# Mutations in a minibinder against a bacterial dehydratase

The target was a bacterial beta-hydroxyacyl-ACP dehydratase, an enzyme family of fatty acid synthesis. Every structure and every outcome described here was computed, and nothing was measured at the bench.

Target sequence: MNGKMINPETEIRENPAEIHGIFVFDPKDHIYQDHFPGNPVVPGSVIIHAFLSALQKAGFPSQDLIIEKFRFKKFVSPGEYDYQVRIGKKEITCELCKNEQVVVKGNLKP

The site combined a helix running through G44, S45, I48, H49 and L52, a strand from I67 to F72, and the loops around them. Much of it was greasy, but K69, R71, K73 and K74 made the strand side strongly basic.

The starting minibinder had 63 residues.

Starting design: LKLDFEIELEEPDKEKAKTFLEFEMRFARRLGASREEIERNVRKSAEKLGVEVDFDFLDYLFQ

A model of the two together, with the target as the first chain:
Amino acid sequence: MNGKMINPETEIRENPAEIHGIFVFDPKDHIYQDHFPGNPVVPGSVIIHAFLSALQKAGFPSQDLIIEKFRFKKFVSPGEYDYQVRIGKKEITCELCKNEQVVVKGNLKP
Amino acid sequence: LKLDFEIELEEPDKEKAKTFLEFEMRFARRLGASREEIERNVRKSAEKLGVEVDFDFLDYLFQ
């Protein structure tokens, strides 16, 4: 006898549509050697790649996404940043934050 | 891979913005973007920001 034939809401994840954590962009990374000596800037593509990697590690599709409207409100220096990914029905919203300020916001669309 | 990004900086330092866009070309290739996609997206951003970007660097990246 299976004691859990119907269990519609036992495993509802109130956060399955959100991923959050910390990205670390190491200032000693070799990618900065040729550009911005003394004041390195993280490329937008590196930041987008970090979001794609976070999706992949969380088990969400991360290939064939359209990369849209990534807005960089200021240049991003290497260091630690809080990130959040909200996975909606039609788009995935990505935010990168430092000290409670959103510094990058963008969308990924299947 | 479909790459359609828009880089917006409010009140940008134009020299730093130019350097950023040229640096960006190197790493957009890692996302799987073609030479044409990179040039199109960077040119669009450069036009919005009012900066000139040297696309000869793309020839180097793609040989």

Its first strand paired with the target's strand, where E8 formed a salt bridge with R71. Its first helix set F20, F23 and F27 against the target's P43 and neighbors, while E24 hydrogen-bonded at G44 and S45.

## I7M and L9F

The first variant carried I7M and L9F, both on the binder's first strand, and it ranked far better than the start. I7 had made only marginal contact with the target's F72; M7 packed against it properly. L9 had covered K74 and F75, and F9 covered F72 and K73 as well. The broader hydrophobic coverage probably helped, though the two mutations were not separated. This became the current lead.

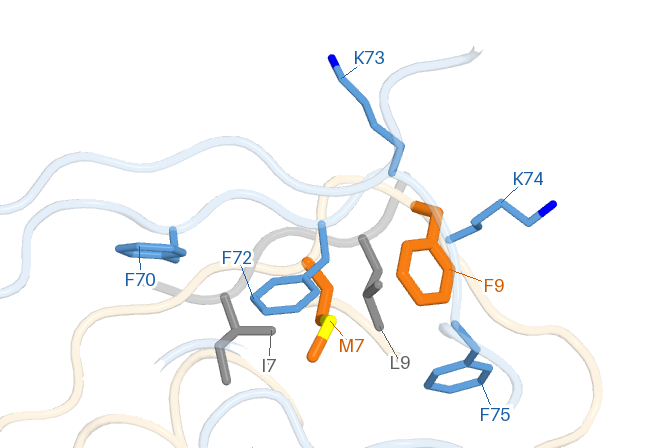
Close-up of I7M and L9F with the old side chains in gray, the new ones in orange and target residues, including F70, F72, K74 and F75, in blue. These views use one predicted model apiece and draw its polar contacts as dashes; the text counts only contacts that most of the models share.

## F23M, E24S and A28H

Next came three helix mutations, F23M, E24S and A28H. The variant scored far below the current lead, which stayed in place. F23 had packed on the target's I31, Y32, H35 and P43, and E24's side chain had hydrogen-bonded to the backbone of G44 and S45. The model could no longer place the binder with confidence, so no new contacts can be read. Serine, shorter and uncharged, probably could not replace that glutamate.

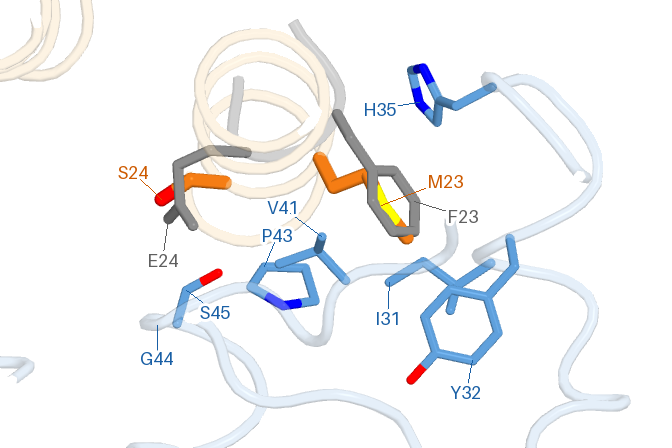
Close-up of F23M and E24S near the target's I31, Y32, P43, G44 and S45.

## E6D and T19K

E6D on the strand and T19K on the helix were tried together, and the result ranked far worse. E6 had paired backbone to backbone with the target's F70 and F72, while T19 had touched F36. Again the complex had no reliable placement. Aspartate keeps the charge of glutamate, and the old contacts do not explain so large a drop. The current lead was unchanged.

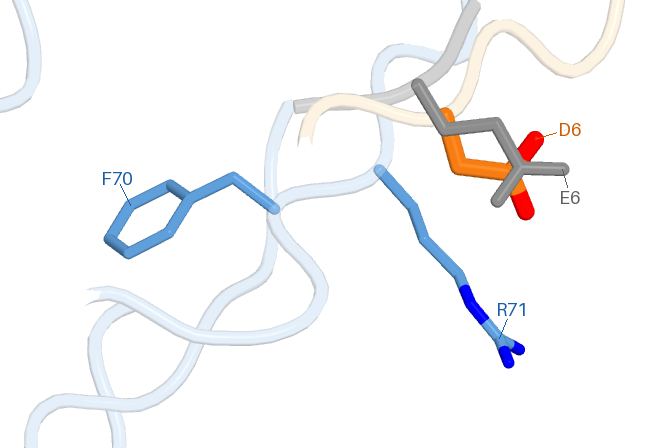
Close-up of E6D beside the target's F70 and R71.

## T19K, F23L and S45A

This variant combined T19K and F23L on the first helix with S45A on the binder's second helix. It scored above the current lead and replaced it. K19 reached the target's H35 as well as F36. L23 gave up I31 and Y32, kept H35 and P43, and gained F36. The binder's own residue 45 touched nothing steadily before or after. With gains and losses mixed, the contacts do not say which mutation mattered.

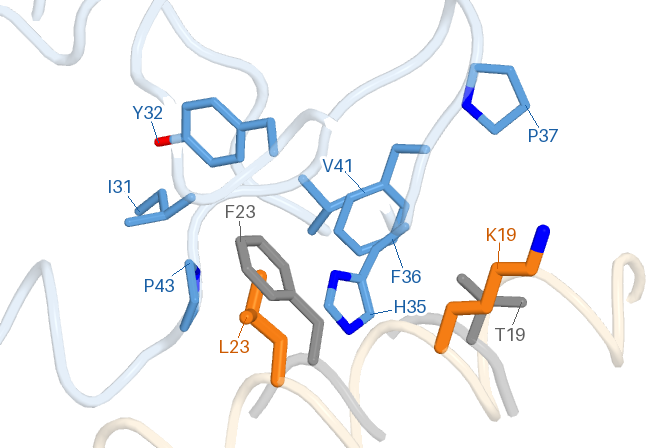
Close-up of T19K and F23L near the target's Y32, H35, F36 and P43.

## D4R and E6L

Two acids near the strand were replaced, by D4R and E6L, and the variant was expected to reduce affinity greatly. D4 had hydrogen-bonded along the target's I67, K69 and F70, and E6 had held a salt bridge with R71. No dependable arrangement was predicted afterwards. Losing negative charge beside a basic strand, and adding a positive one, was probably unfavorable. The current lead stayed.

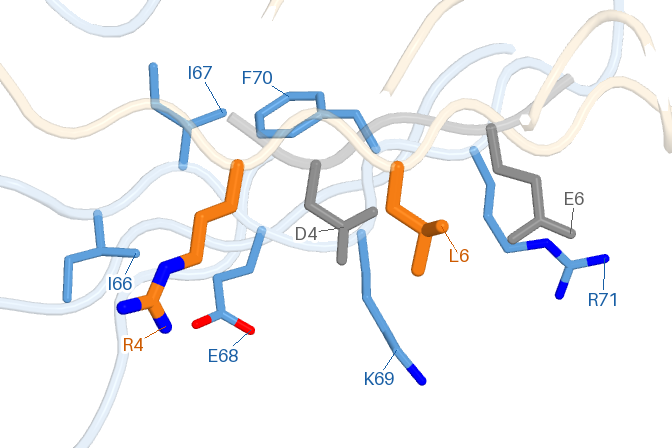
Close-up of D4R and E6L along the target's I67, E68, K69, F70 and R71.

## F20M, E24V and R26L

With F20M, E24V and R26L on the helix, the variant ranked far worse than the current lead, which was kept. F20 had filled a space lined by the target's F36, V41, P43 and F75; E24 had bonded to G44 and S45; R26 had only grazed H35. The new placement was too uncertain to interpret. Valine cannot make glutamate's side-chain hydrogen bonds, a likely part of the cost.

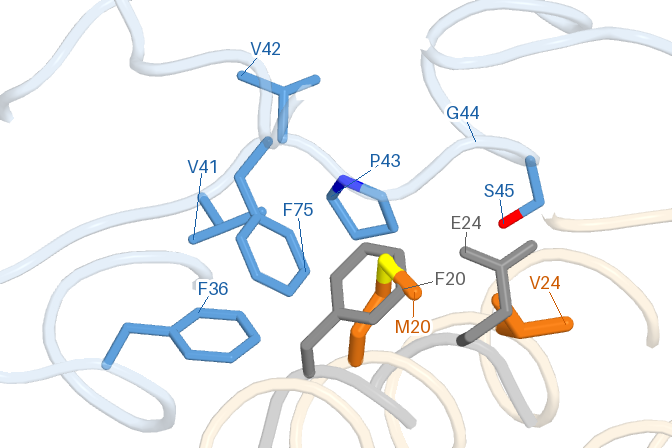
Close-up of F20M and E24V near the target's V41, P43, G44, S45 and F75.

## E8Q, K19E and F27L

E8Q, K19E and F27L were made together, and the variant fell far below the current lead. E8 had formed salt bridges with the target's R71 and K73, K19 had sat on H35 and F36, and F27 had packed on I31, P43 and V46. The binder could not be positioned confidently. Neutral glutamine cannot form those salt bridges, which may have contributed. Nothing was carried forward.

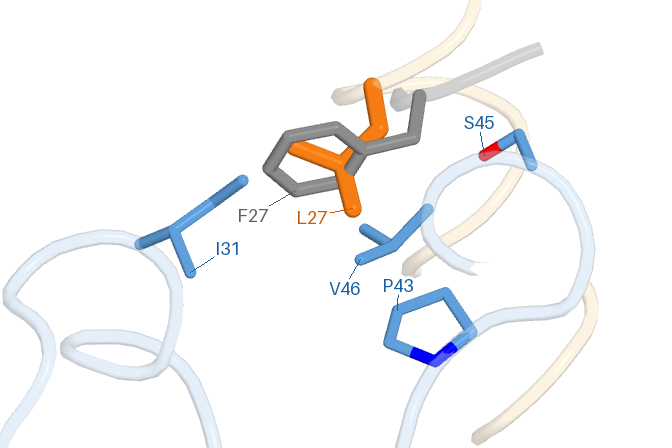
Close-up of F27L near the target's I31, P43, S45 and V46.

## K2V, L23T and A28Q

The variant with K2V, L23T and A28Q also ranked far worse, but here the complex could still be read. V2 lost K2's packing on the target's I66 and its backbone pairing with I67. T23 exchanged H35 and F36 for I31 and Y32. Q28 lost the backbone hydrogen bond that A28 had made to the target's S45, perhaps because the larger side chain crowded the helix. The current lead remained.

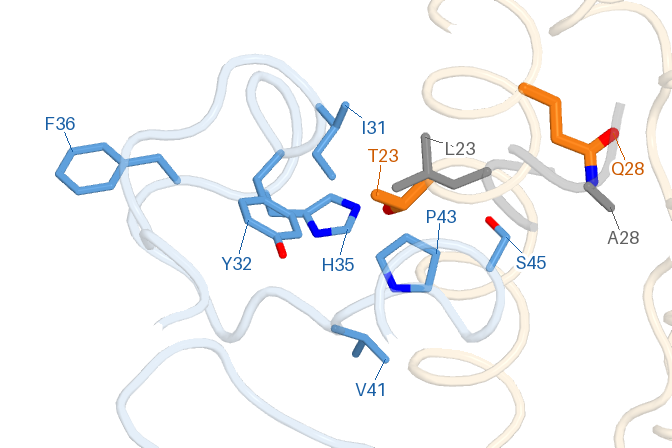
Close-up of L23T and A28Q near the target's Y32, H35, F36, P43 and S45.

## F5Y, E6Q and E8K

F5Y, E6Q and E8K altered three neighbors at the strand, and the variant scored far below the current lead. F5 had packed on the target's F70 and F72, and E6 and E8 had both paired with R71. No trustworthy placement emerged. E8K put a positive charge where R71 and K73 already sat, so repulsion is a reasonable inference. The mutations were dropped.

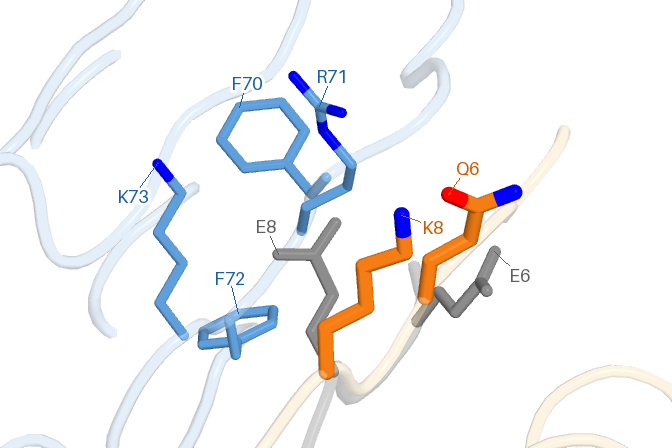
Close-up of E6Q and E8K near the target's F70, R71, F72 and K73.

## E6P, E8P and L31M

Prolines at 6 and 8 came with L31M on the helix. Affinity was expected to drop sharply, and the current lead stood. E6 and E8 had both made backbone pairs with the target's strand, and L31 had packed on S45 and H49. The variant had no confident placement of its own. Proline generally suits a paired strand poorly, which probably weighed here.

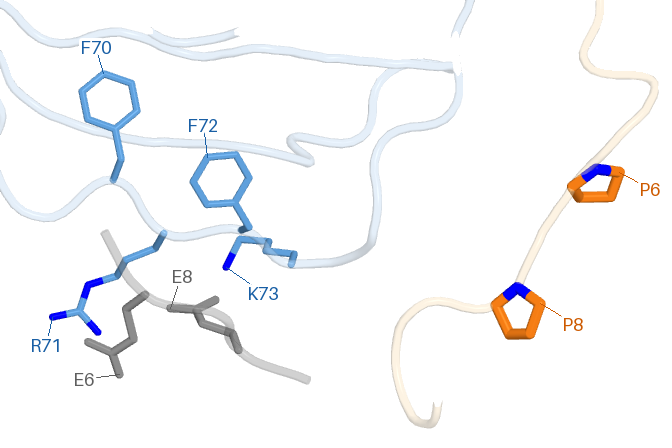
Close-up of E6P and E8P, with the variant laid onto the earlier design's pose, near the target's F70, R71, F72 and K73.

## L3Y, F20W and L31T

L3Y, F20W and L31T made a variant that ranked far worse, although it looked well packed. Y3 still covered the target's I67. W20 lost F36 but gained G44, F72 and a side-chain hydrogen bond to the backbone of V42. T31 lost H49 and touched I48 and I67. Elsewhere, M7 came away from F72. Tryptophan's extra bulk may have disturbed its surroundings, but the contacts do not settle it. The current lead was retained.

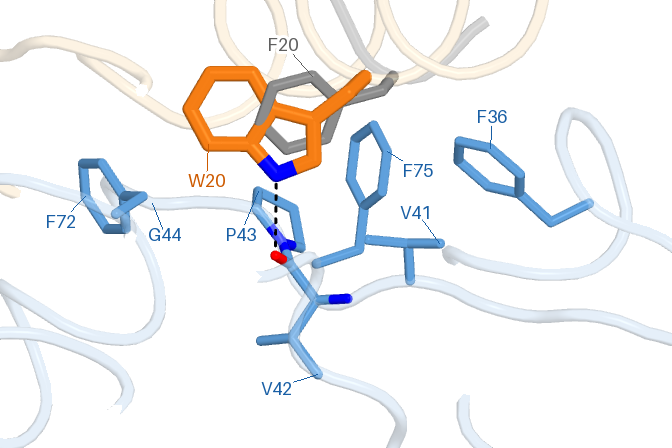
Close-up of F20W near the target's V41, V42, P43, G44, F72 and F75.

## D4I, E6I and F20A

D4I and E6I on the strand side joined F20A on the helix, and the variant ranked far below the current lead. The change removed two acids beside the target's K69 and R71, and an aromatic ring that had packed on F36, V41, P43 and F75. The new complex was not confidently placed. Lost charge and lost bulk are both plausible causes, and they cannot be told apart. The lead did not change.

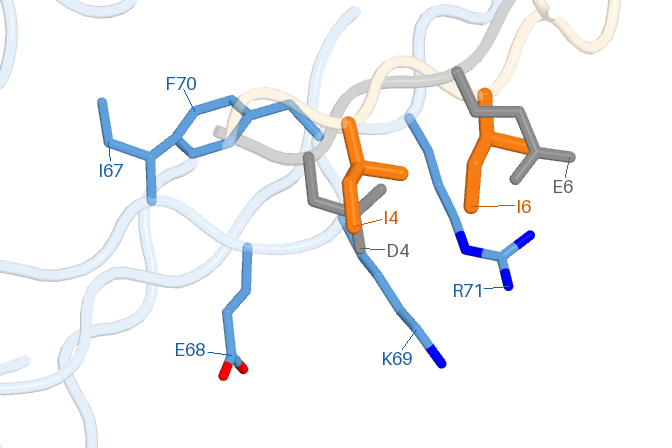
Close-up of D4I and E6I along the target's I67, K69, F70 and R71.

## E8S and E24R

E8S and E24R replaced one glutamate on each side of the interface. The variant ranked far worse and was set aside. E8 had bridged the target's R71 and K73; E24 had hydrogen-bonded at G44 and S45. With no reliable placement, new contacts are unknown. Neither replacement offers an acidic group, the likeliest shared fault.

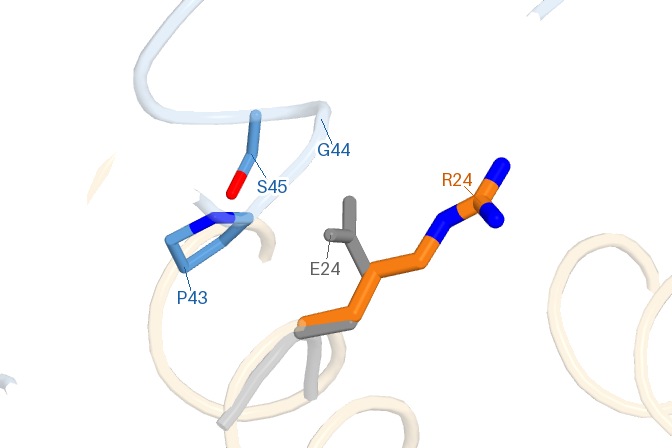
Close-up of E24R, with the variant laid onto the earlier design's pose, near the target's P43, G44 and S45.

## L3Q and D4S

In the loop before the strand, L3Q and D4S gave a variant far below the current lead, which held. L3 had packed on the target's I67, and D4 had hydrogen-bonded to the backbone of K69 through its side chain. The placement was again uncertain. Polar glutamine is probably a poor match for greasy I67.

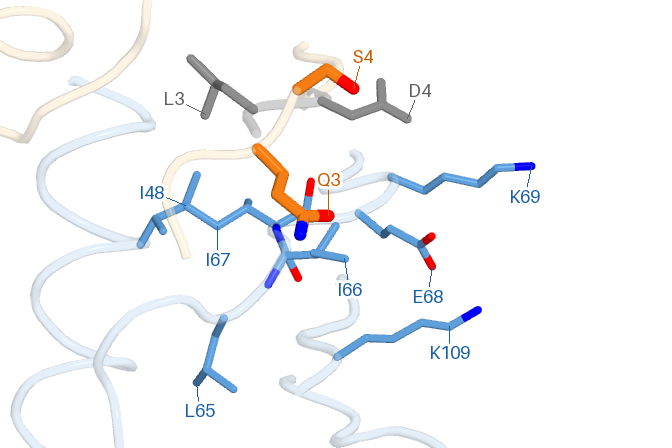
Close-up of L3Q and D4S, with the variant laid onto the earlier design's pose, near the target's I66, I67, E68 and K69.

## L3R, A17K and E24I

L3R, A17K and E24I were expected to reduce affinity greatly, and the current lead was kept. L3 had covered the target's I67, A17 had only brushed F75, and E24 had bonded to G44 and S45. No confident arrangement was found. Isoleucine has no polar group with which to hold E24's hydrogen bonds, a probable contributor.

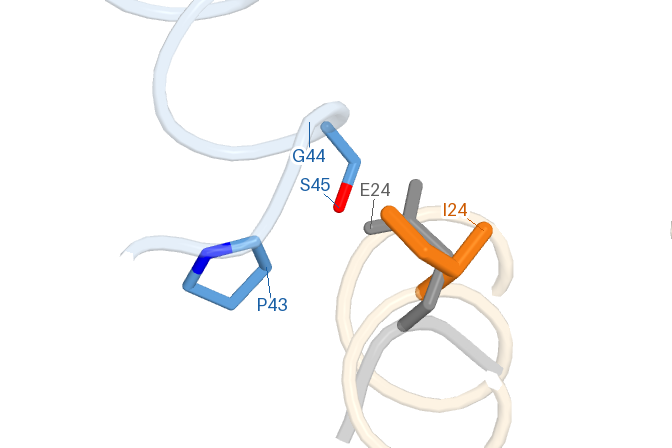
Close-up of E24I, with the variant laid onto the earlier design's pose, near the target's P43, G44 and S45.

## E6D, K19V and F27A

E6D returned, now with K19V and F27A. This variant ranked better than the current lead and took its place. On paper, it lost contacts: D6 kept backbone pairing with the target's F70 but not F72, and the salt bridge to R71 went. V19 moved to V41, and A27 touched only P43. The whole pose shifted, letting F5 pack on I48 and I67, and E8 on K69. The smaller side chains may have allowed that shift, but no single mutation can claim the gain.

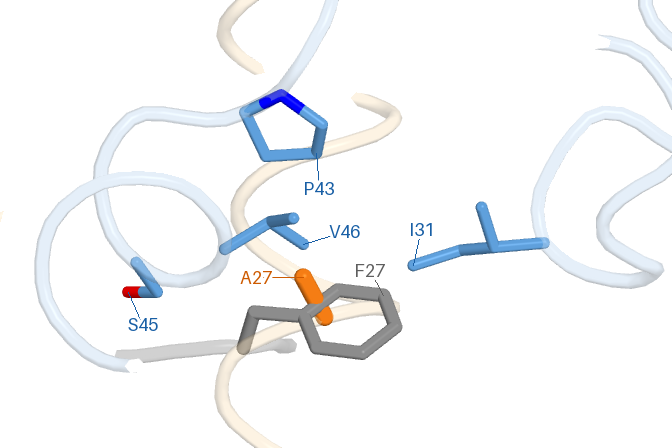
Close-up of F27A near the target's I31, P43, S45 and V46.

## V19K, A27F and R29K

V19K and A27F restored two earlier residues, and R29K was added. The variant ranked far worse, so the current lead stayed. K19 returned to the target's F36, and F27 to I31 and V46, but F5 lost I48 and I67, and E8 lost K69. Residue 29 had no steady contact either way. Larger side chains at 19 and 27 may not have suited the shifted pose.

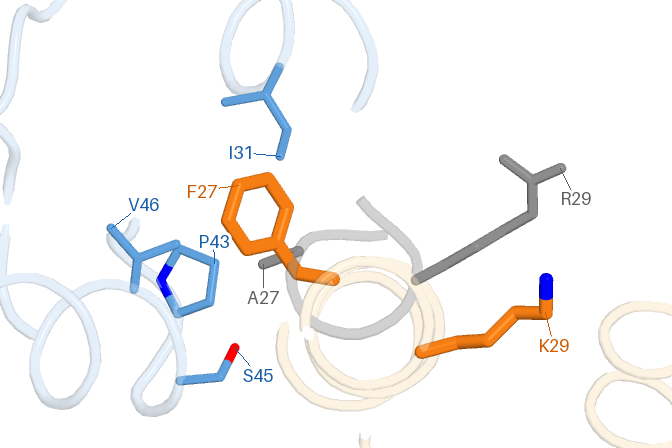
Close-up of A27F and R29K near the target's I31, P43, S45 and V46.

## E10Q, V19L and E24L

E10Q, V19L and E24L formed a variant that scored far below the current lead. E10 had contacted the target's R71 and K73, V19 had packed on V41, and E24 had bonded to G44 and S45. The binder had no confident placement. Swapping two acids for neutral residues probably hurt, though V19L was never isolated.

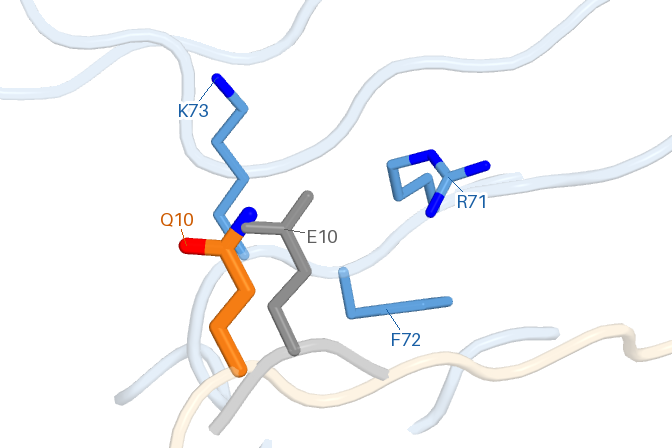
Close-up of E10Q, with the variant laid onto the earlier design's pose, near the target's R71, F72 and K73.

## The final design

The best design overall was the E6D, K19V and F27A variant, which also carried I7M, L9F, F23L and S45A. It ranked far better than the start.

Final design: LKLDFDMEFEEPDKEKAKVFLELEMRAARRLGASREEIERNVRKAAEKLGVEVDFDFLDYLFQ

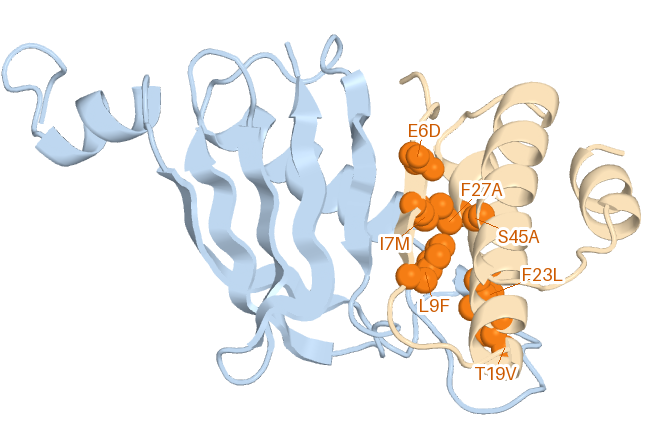
The whole final complex, with the target in pale blue, the binder in pale orange and the side chains that differ from the start as orange spheres.

## What this target wants from a binder

The predictions favor an acidic strand edge against the target's K69, R71 and K73. Glutamate at 8 survived every comparison; glutamine, lysine, proline and serine all came with large losses. Aspartate at 4 and an acid at 6 also looked preferable, though E6D failed in one setting and succeeded in another. M7 and F9 supplied useful hydrophobic cover as a pair.

On the helix, F20 suited the pocket around V41, P43 and F75 better than methionine, tryptophan or alanine did, and E24 suited G44 and S45 better than any of five replacements. Leucine at 3 matched I67. Position 23 accepted leucine, while 19 and 27 depended on context, with valine and alanine favored in the final pose.

What to avoid is positive charge or proline on the strand edge, and loss of the acid at 24. These lessons stay provisional, because every variant combined mutations.